Antibody substitutions at the surface of a streptococcal DUF1310 protein

The starting design is an antibody Fv that sits against loops and neighbouring strands of a DUF1310 family protein from Streptococcus. Every structure and binding effect described here is computed, not measured.

Target: MKLFLWILVGFLFFNSLSDRKKVKQLQARVKKLQKTTKGENQMSVLLKELIGSKAKIRFDEEFSIAYEYTILAVDEEWVKISRELANGEIETKLVRVDNIIDLSF

Starting design: VH: EVQLVQSGAEVKKPGESLKISCKGSGYGLTGLVIGWVRQMPGKGLEWMGLIDVQESATEYSPSFQGQVTISADKSITTAYLQWSSLKASDTAMYYCARINRKRGGALDSWGQGTLVTVSS VL: DIVMTQTPLSSPVTLGQPASISCRSSQSFLSSKSRRRFSWLQQRPGQPPRLLIYEASNRASGVPDRFSGSGAGTDFTLKISRVEAEDVGVYYCMQNLNEPLTFGGGTKVEIK

In silico complex, binder last:
């Protein structure tokens, strides 16, 4: 009788600790997502103000140079940009807003 | 392998203009990015800026913005460093170096240097 | 700007003895990708600089295996296992993590 009760108490206590750990992990994940979404919204708002204008943009890659682009269209996740290449061709691309690490205009 | 050959030493007076060159040759010239580095007599290395030779895209160190002009002629794979009005404090050795994008932007090929002397 | 602080400023070393040069960055290289933006240069007397170590730990072509680079975060080290006469010169760390590119102040290696 006493041993069975202690086993039951231990089981309930272990489940409670597991649930608290899961709640903390979820809270940390929500905080991370909120920070990412907030950062993307701020950059998207700035880029929307620059539609039709030129800006120097540096992307997150192994090594990058800030090239000048014309901003064509912007939403919360994506920006459409264009640049005239040295050979006269127009490069047009759709890039993720969160890949931009430096913007000057 | 990229090889960089710079123009020869220069002796100038204050107020004169100057344009020095850095010509790239060899293998791997696609997407050549050249940086300029100043070394004043007895001093360390100072980053001046860079140019993508093909695209003529430039970046300047804040200390050199408006003080020099970096340019290129892609048809002869040559980068330039230019002053409109030299000062005595511009006396230094000037190096060009290739920025290797595939090696984290390391400066893996260097020119021999161009000594610029500015004196009355 | 990222400040690269080298120590010591001067390293007199007996031939055949090891030398160790430290470089501290004002900003952390937080990942293995960012750590690749760190390199070491060697400048022998009267010569242009040359690349010694790229991506923190890789020896450039023609660099003897007595040179090794290590480090992460804010602290990077260049080691010479047995200093030879040809190793005399000034050693610079550099970063290409953030614009502008910056060099350390240099460490002079000389024979005692």
């Amino acid at each position: 009788m006493k041993l069975f009760l202690w086993i039951l108490v231990g089981f309930l206590f272990f489940n409670s600790l597991s649930d608290r750990k899961k709640v903390k992990q979820l809270q940390a994940r929500v905080k991370k997502l909120q920070k990412t979404t907030k950062g993307e919204n701020q950059m998207s708002v700035l880029l929307k103000e620059l539609i039709g204008s030129k800006a120097k943009i540096r992307f997150d890659e192994e090594f990058s140079i800030a090239y000048e682009y014309t901003i064509l269209a912007v939403d919360e996740e994506w920006v459409k940009i264009s640049r005239e290449l040295a050979n006269g061709e127009i490069e047009t691309k759709l890039v993720r807003v969160d890949n931009i690490i430096d913007l000057s205009f | 392998e990229v090889q960089l050959v710079q123009s020869g030493a220069e002796v100038k007076k204050p107020g004169e203009s100057l344009k020095i060159s850095c010509k790239g040759s060899g293998y791997g010239l696609t997407g050549l990015v050249i940086g300029w580095v100043r070394q004043m007599p007895g001093k360390g290395l100072e980053w001046m800026g860079l140019i993508d030779v093909q695209e003529s895209a430039t970046e300047y160190s804040p200390s050199f913005q408006g003080q020099v002009t970096i340019s290129a002629d892609k048809s002869i794979t040559t980068a330039y460093l230019q002053w409109s009005s030299l000062k005595a404090s511009d006396t230094a050795m000037y190096y060009c170096a290739r920025i290797n994008r595939k090696r984290g932007g390391a400066l893996d090929s260097w020119g021999q240097g161009t000594l610029v002397t500015v004196s009355s | 700007d990222i400040v690269m602080t080298q120590t010591p400023l001067s390293s007199p070393v007996t031939l055949g003895q090891p030398a160790s040069i430290s470089c501290r960055s004002s900003q952390s290289f937080l990942s293995s990708k960012s750590r690749r933006r760190f390199s070491w240069l060697q400048q022998r007397p009267g010569q242009p600089p040359r690349l010694l170590i790229y991506e923190a730990s890789n020896r450039a072509s023609g660099v003897p295996d007595r040179f090794s680079g290590s480090g992460a975060g804010t602290d990077f080290t260049l080691k010479i296992s047995r200093v030879e006469a040809e190793d005399v010169g000034v050693y610079y760390c550099m970063q290409n993590l953030n614009e502008p590119l910056t060099f350390g102040g240099g460490t002079k290696v000389e024979i005692k």

Antibody residues carry H: for the heavy chain or L: for the light chain, and residues without a prefix belong to the target. Numbering runs sequentially along each chain and follows no antibody scheme.

H:V33 and H:L50 rest against I65, while H:I99, H:R101 and L:N96 gather around F63. Y67 meets H:D52, H:E55 and H:A57 from CDR-H2, along with H:R101 from CDR-H3. H:E55 also reaches R83, and arginines in CDR-L1 face the acidic E61 and E62. Each mutant is made from the current lead, the best design so far, and compared with it.

1. Q: H:A57 lies against Y67, and L:N96 against F63. Would H:A57->G/L:N96->V make predicted binding worse or better? A: Worse. The mutant has no reliable pose, so its contacts are unknown. Glycine may cost packing and loosen CDR-H2, or branched valine may fit poorly beside F63, but the two effects cannot be separated.

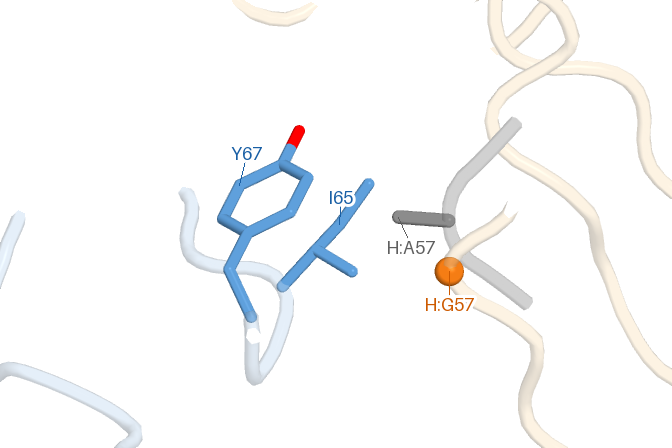
H:A57->G beside I65 and Y67, with the old side chain in gray, the new in orange and target residues in blue. The close-ups each come from a single predicted structure, whose polar contacts are dashed; the text follows the consensus of the predictions, so the two can differ.

2. Q: H:E55 touches Y67, forms a salt bridge with R83 and hydrogen-bonds to the A86 backbone. Claim: H:E55->K improves on the current lead. Agree or disagree? A: Disagree; it is predicted to bind far worse. No dependable pose emerges. Lysine would put a positive charge beside R83, probably turning attraction into repulsion.

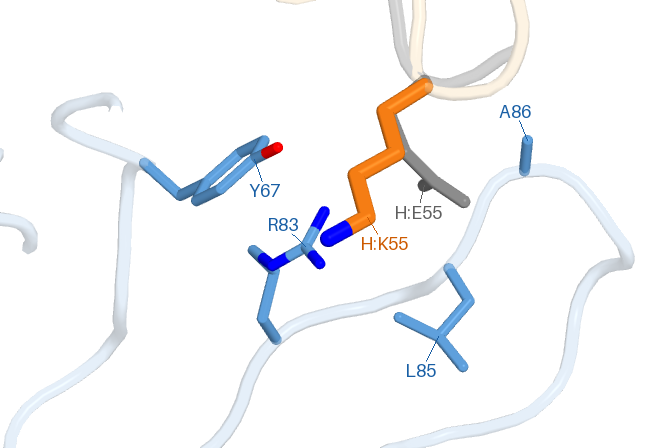
H:E55->K laid onto the earlier design's pose, with Y67, R83, L85 and A86.

3. Q: L:R37 leans on E62 and hydrogen-bonds to the backbone of E61 and E62. Is L:R37->K expected to keep, gain or lose binding? A: Likely to keep it, and the current lead stays. Lysine retains the E62 packing without the hydrogen bonds, while H:E55 adds packing against R83. Those backbone bonds seem dispensable, at least when a long, positive side chain remains.

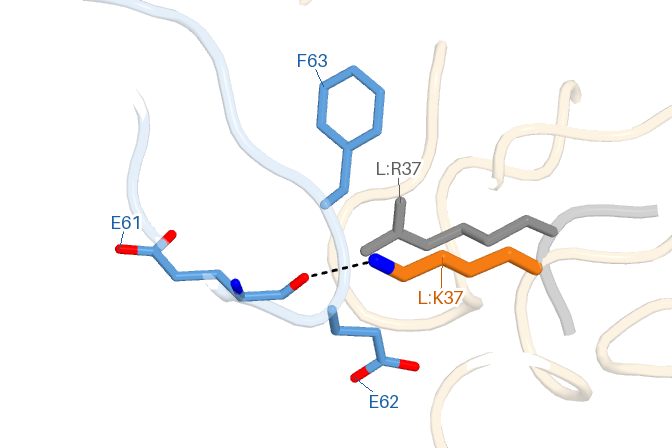
L:R37->K next to E61, E62 and F63.

4. Q: H:D52 presses against Y67 and hydrogen-bonds to it. Hypothetically, would H:D52->S make binding worse or better? A: Far worse, according to the prediction. The mutant cannot be placed with confidence. Serine can form hydrogen bonds too, but it may lack the reach or charge that suits aspartate to the tyrosine hydroxyl.

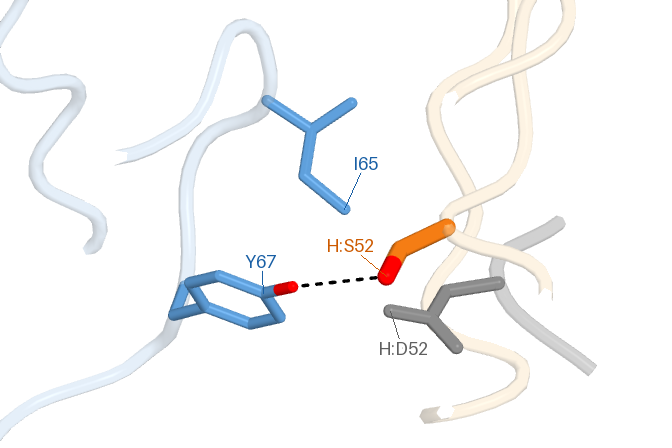
H:D52->S near I65 and Y67.

5. Q: L:R36 forms a salt bridge with E62. Claim: L:R36->S makes a better binder. Agree or disagree? A: Disagree; predicted binding is about equal, and the substitution is not kept. Serine makes no lasting contact with the target. The bridge apparently contributes little, as often happens when water competes for charged groups.

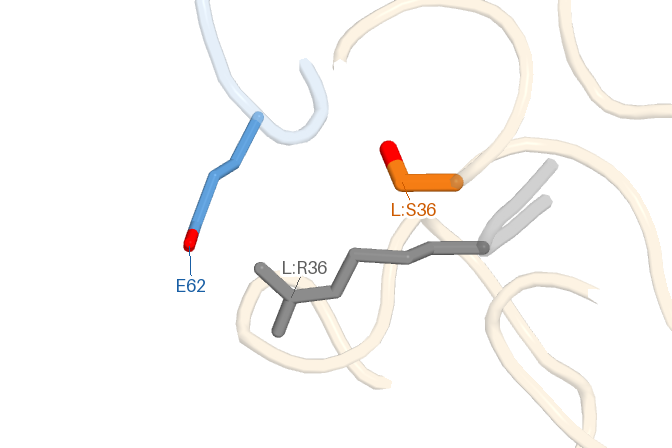
L:R36->S shown with E62.

6. Q: H:D52 hydrogen-bonds to Y67, while L:E99 sits near the similarly charged D102. Should we expect H:D52->E/L:E99->L to keep, gain or lose binding? A: Likely to lose it. There is no trustworthy pose to inspect. Leucine should remove the repulsion, but the longer glutamate may misplace the acid group that meets Y67. Either substitution could be responsible.

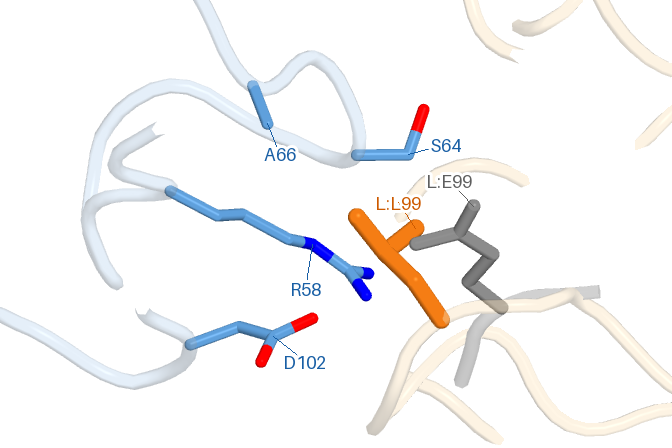
L:E99->L among R58, S64, A66 and D102.

7. Q: H:E55 engages Y67, R83 and A86, while H:E59 touches I65 and hydrogen-bonds to the A66 backbone. Would H:E55->Q/H:E59->Y make modelled binding worse or better? A: Far worse. The pose is uncertain. Glutamine has glutamate's length but cannot form the R83 salt bridge, a plausible cost, although the bulky tyrosine may also contribute.

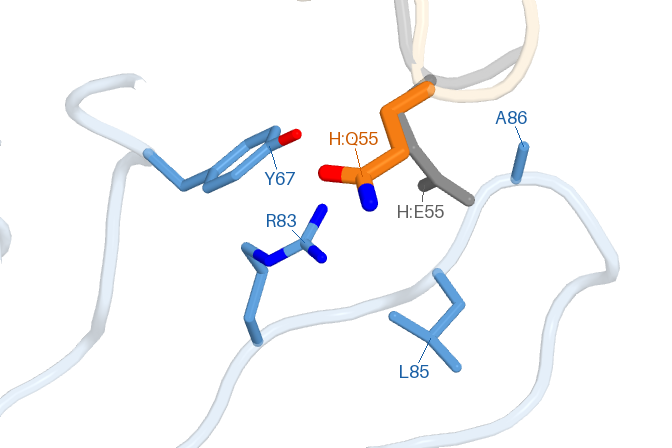
H:E55->Q laid onto the earlier design's pose, beside Y67, R83, L85 and A86.

8. Q: Consider H:E59 alone, with its contacts to I65 and A66. Claim: H:E59->R binds better than the current lead. Agree or disagree? A: Disagree; computed binding is far worse. No reliable arrangement is found. With K56 and R58 nearby, a long, positive side chain may suffer both repulsion and crowding.

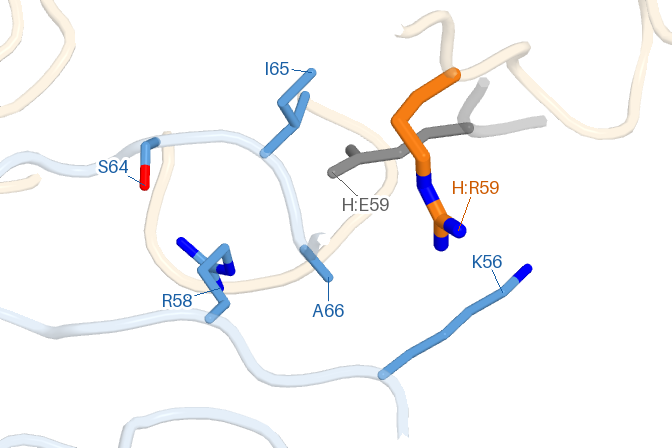
H:E59->R with K56, R58, S64, I65 and A66.

9. Q: H:D52 bonds to Y67, and H:G104 only grazes E62. Is H:D52->S/H:G104->Q expected to keep, gain or lose binding? A: Likely to lose a great deal. Its contacts cannot be assigned confidently. The serine substitution caused a large predicted loss alone, so this pairing reveals little about the glutamine.

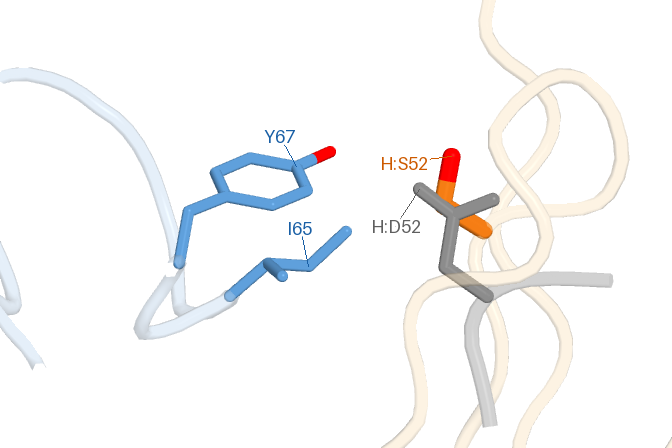
H:D52->S alongside I65 and Y67.

10. Q: H:G104, in CDR-H3, has no side chain and scarcely reaches E62. Would H:G104->Y make predicted binding worse or better? A: Better, and this mutant becomes the current lead. Tyrosine settles against E62, which loses its salt bridge to L:R36 but also its closeness to the negative L:E55. Added contact surface probably helps, perhaps together with reduced repulsion.

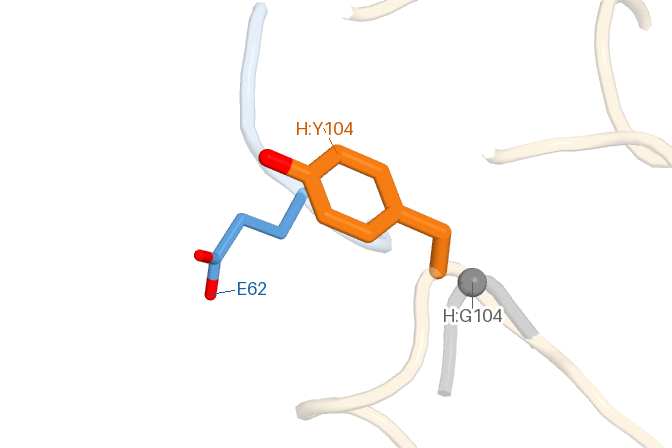
H:G104->Y beside E62.

11. Q: H:L50, in CDR-H2, rests on I65. Claim: H:L50->F improves on the current lead. Agree or disagree? A: Agree; it is predicted to bind better and joins H:Y104 in the current lead. Phenylalanine reaches both F63 and I65. H:R101 gains a salt bridge to E61, a hydrogen bond to the F63 backbone and packing against I65, while H:E59 leaves I65. The larger ring seems to fill this hydrophobic patch more fully.

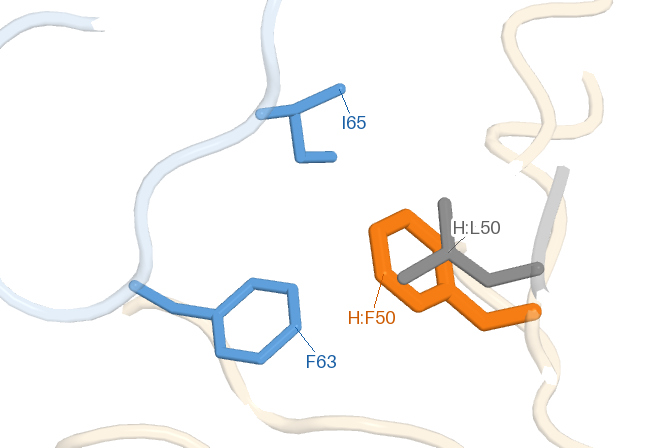
H:L50->F with F63 and I65.

12. Q: H:V33, in CDR-H1, touches I65, and L:N96, in CDR-L3, touches F63. Would you expect H:V33->F/L:N96->L to keep, gain or lose binding? A: Likely to lose it, by a wide margin. Phenylalanine still meets I65, leucine meets E62 and F63, and some packing appears elsewhere. However, H:R101 loses its packing against F63 and I65 and its bond to the F63 backbone. Added bulk may displace it, though neither substitution can be singled out.

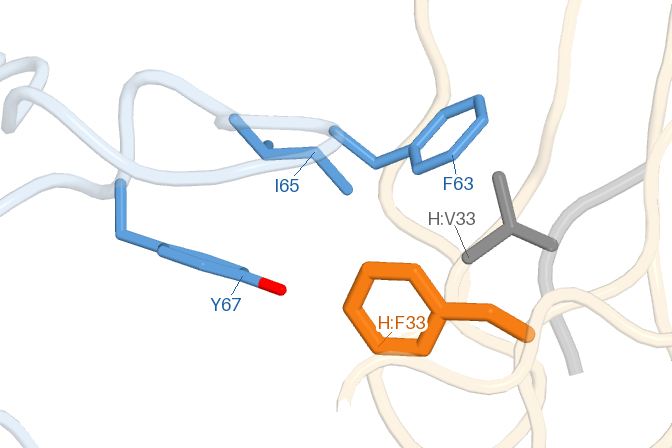
H:V33->F near F63, I65 and Y67.

13. Q: H:F50 covers F63 and I65, while H:E55 contacts Y67, R83 and A86. Hypothetically, would H:F50->L/H:E55->F make binding worse or better? A: Far worse in the prediction. The pose shifts, with leucine still on F63 and I65 and the new ring against Y67, R83 and L85. The R83 salt bridge disappears, as do the bonds to A86 and those from H:R101 to E61 and F63. Packing seems a poor replacement for these polar links, but undoing the previous gain probably costs something too.

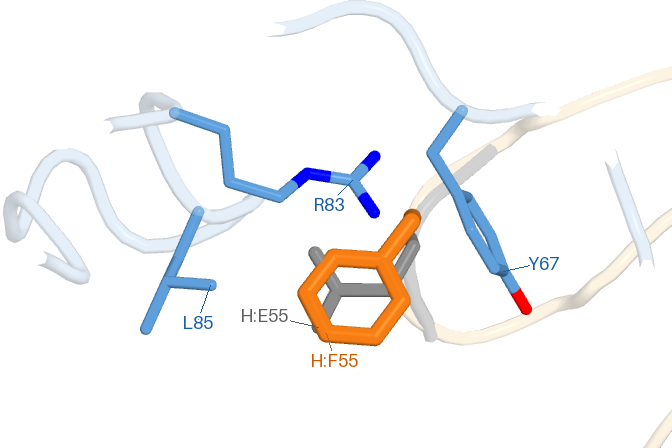
H:E55->F with Y67, R83 and L85, the old binder laid onto the new pose.

14. Q: H:E55 spans Y67, R83 and A86, and L:N96 lies against F63. Claim: H:E55->D/L:N96->D makes a better binder. Agree or disagree? A: Disagree; modelled binding is far worse. H:D55 keeps Y67 and the R83 salt bridge but loses the A86 bond. L:D96 still touches F63, whose backbone bond to H:R101 is lost. Shorter reach at H:55, a charge beside a hydrophobic ring, or both may explain the drop.

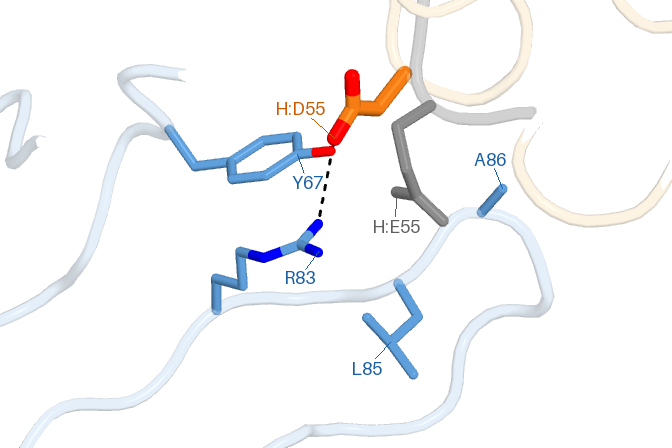
H:E55->D among Y67, R83, L85 and A86.

15. Q: H:A57 touches Y67, while H:E59 now pairs with R58 and bonds to the A66 backbone. Is H:A57->V/H:E59->D expected to keep, gain or lose binding? A: Likely to gain, and both substitutions enter the current lead. Valine stays against Y67, and aspartate has no persistent target contact. Valine may fit the ring more snugly, but the contacts do not explain the gain, and neither substitution is tested alone.

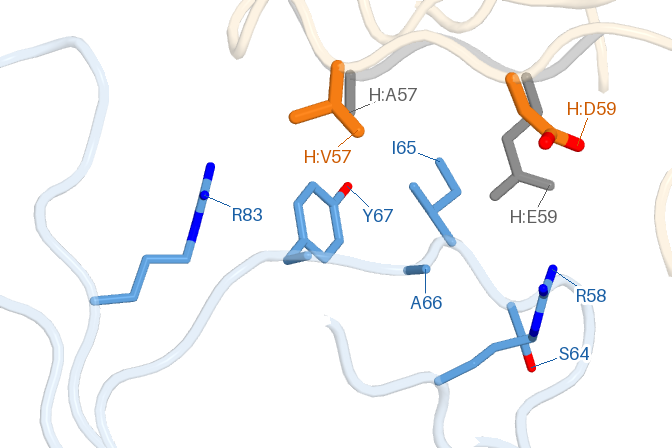
H:A57->V/H:E59->D with R58, S64, I65, A66, Y67 and R83.

16. Q: H:E55 holds Y67, R83 and A86, while H:G105 just brushes E62 and F63. Would H:E55->D/H:G105->M make predicted binding worse or better? A: Far worse. The pose shifts as methionine lies against F63, S64 and I65, and aspartate hardly reaches the former partners of H:E55. Despite new contacts elsewhere, H:F50 and H:I99 lose F63, and H:K74 loses its bond to A86. Methionine may wedge the interface out of position, while the shorter acid may anchor it less well.

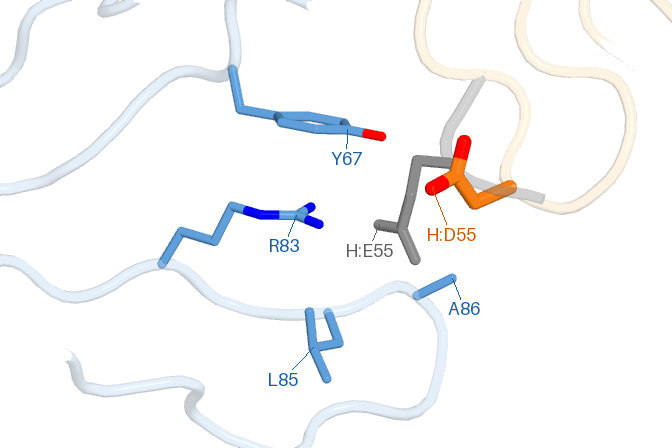
H:E55->D shown with Y67, R83, L85 and A86.

The best design overall is mutant 15, which carries H:L50->F/H:A57->V/H:E59->D/H:G104->Y. It is predicted to bind far better than the starting design, and its interface is modelled with confidence.

Final design: VH: EVQLVQSGAEVKKPGESLKISCKGSGYGLTGLVIGWVRQMPGKGLEWMGFIDVQESVTDYSPSFQGQVTISADKSITTAYLQWSSLKASDTAMYYCARINRKRYGALDSWGQGTLVTVSS VL: DIVMTQTPLSSPVTLGQPASISCRSSQSFLSSKSRRRFSWLQQRPGQPPRLLIYEASNRASGVPDRFSGSGAGTDFTLKISRVEAEDVGVYYCMQNLNEPLTFGGGTKVEIK

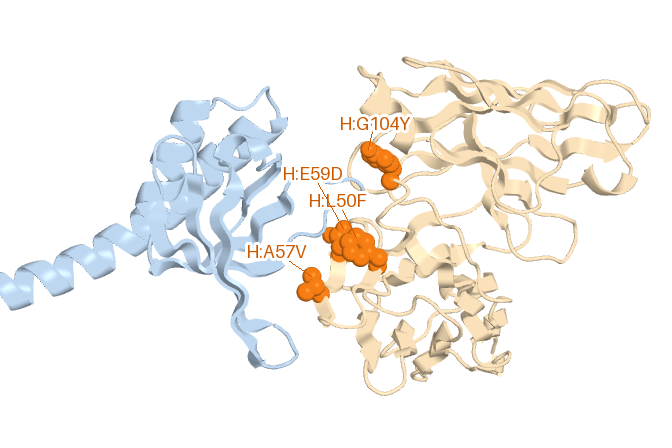
The whole final complex, with the target in pale blue, the binder in pale orange and side chains that differ from the start as orange spheres.

Against this target, the predictions favor a fitted hydrophobic surface over F63 and I65. An aromatic ring at H:50 serves well, surrounded by H:V33, H:I99, H:R101 and the neutral L:N96. At Y67 they favor aspartate at H:52 and a hydrogen bond from H:R101, with a small hydrophobic side chain at H:57. Tyrosine at H:104 adds useful packing against E62, whereas the L:R36 salt bridge and the L:R37 backbone bonds appear to matter little.

They also favor glutamate at H:55, whose charge and length let it reach both R83 and the A86 backbone, where the framework residue H:K74 also bonds. Every mutant that replaces it ranks far lower, though only lysine is tested alone. The predictions argue against positive charge at H:55 or H:59 and against serine at H:52. Paired substitutions also suggest caution with extra bulk at H:33 or H:105, where new contacts come with the loss of established ones around F63.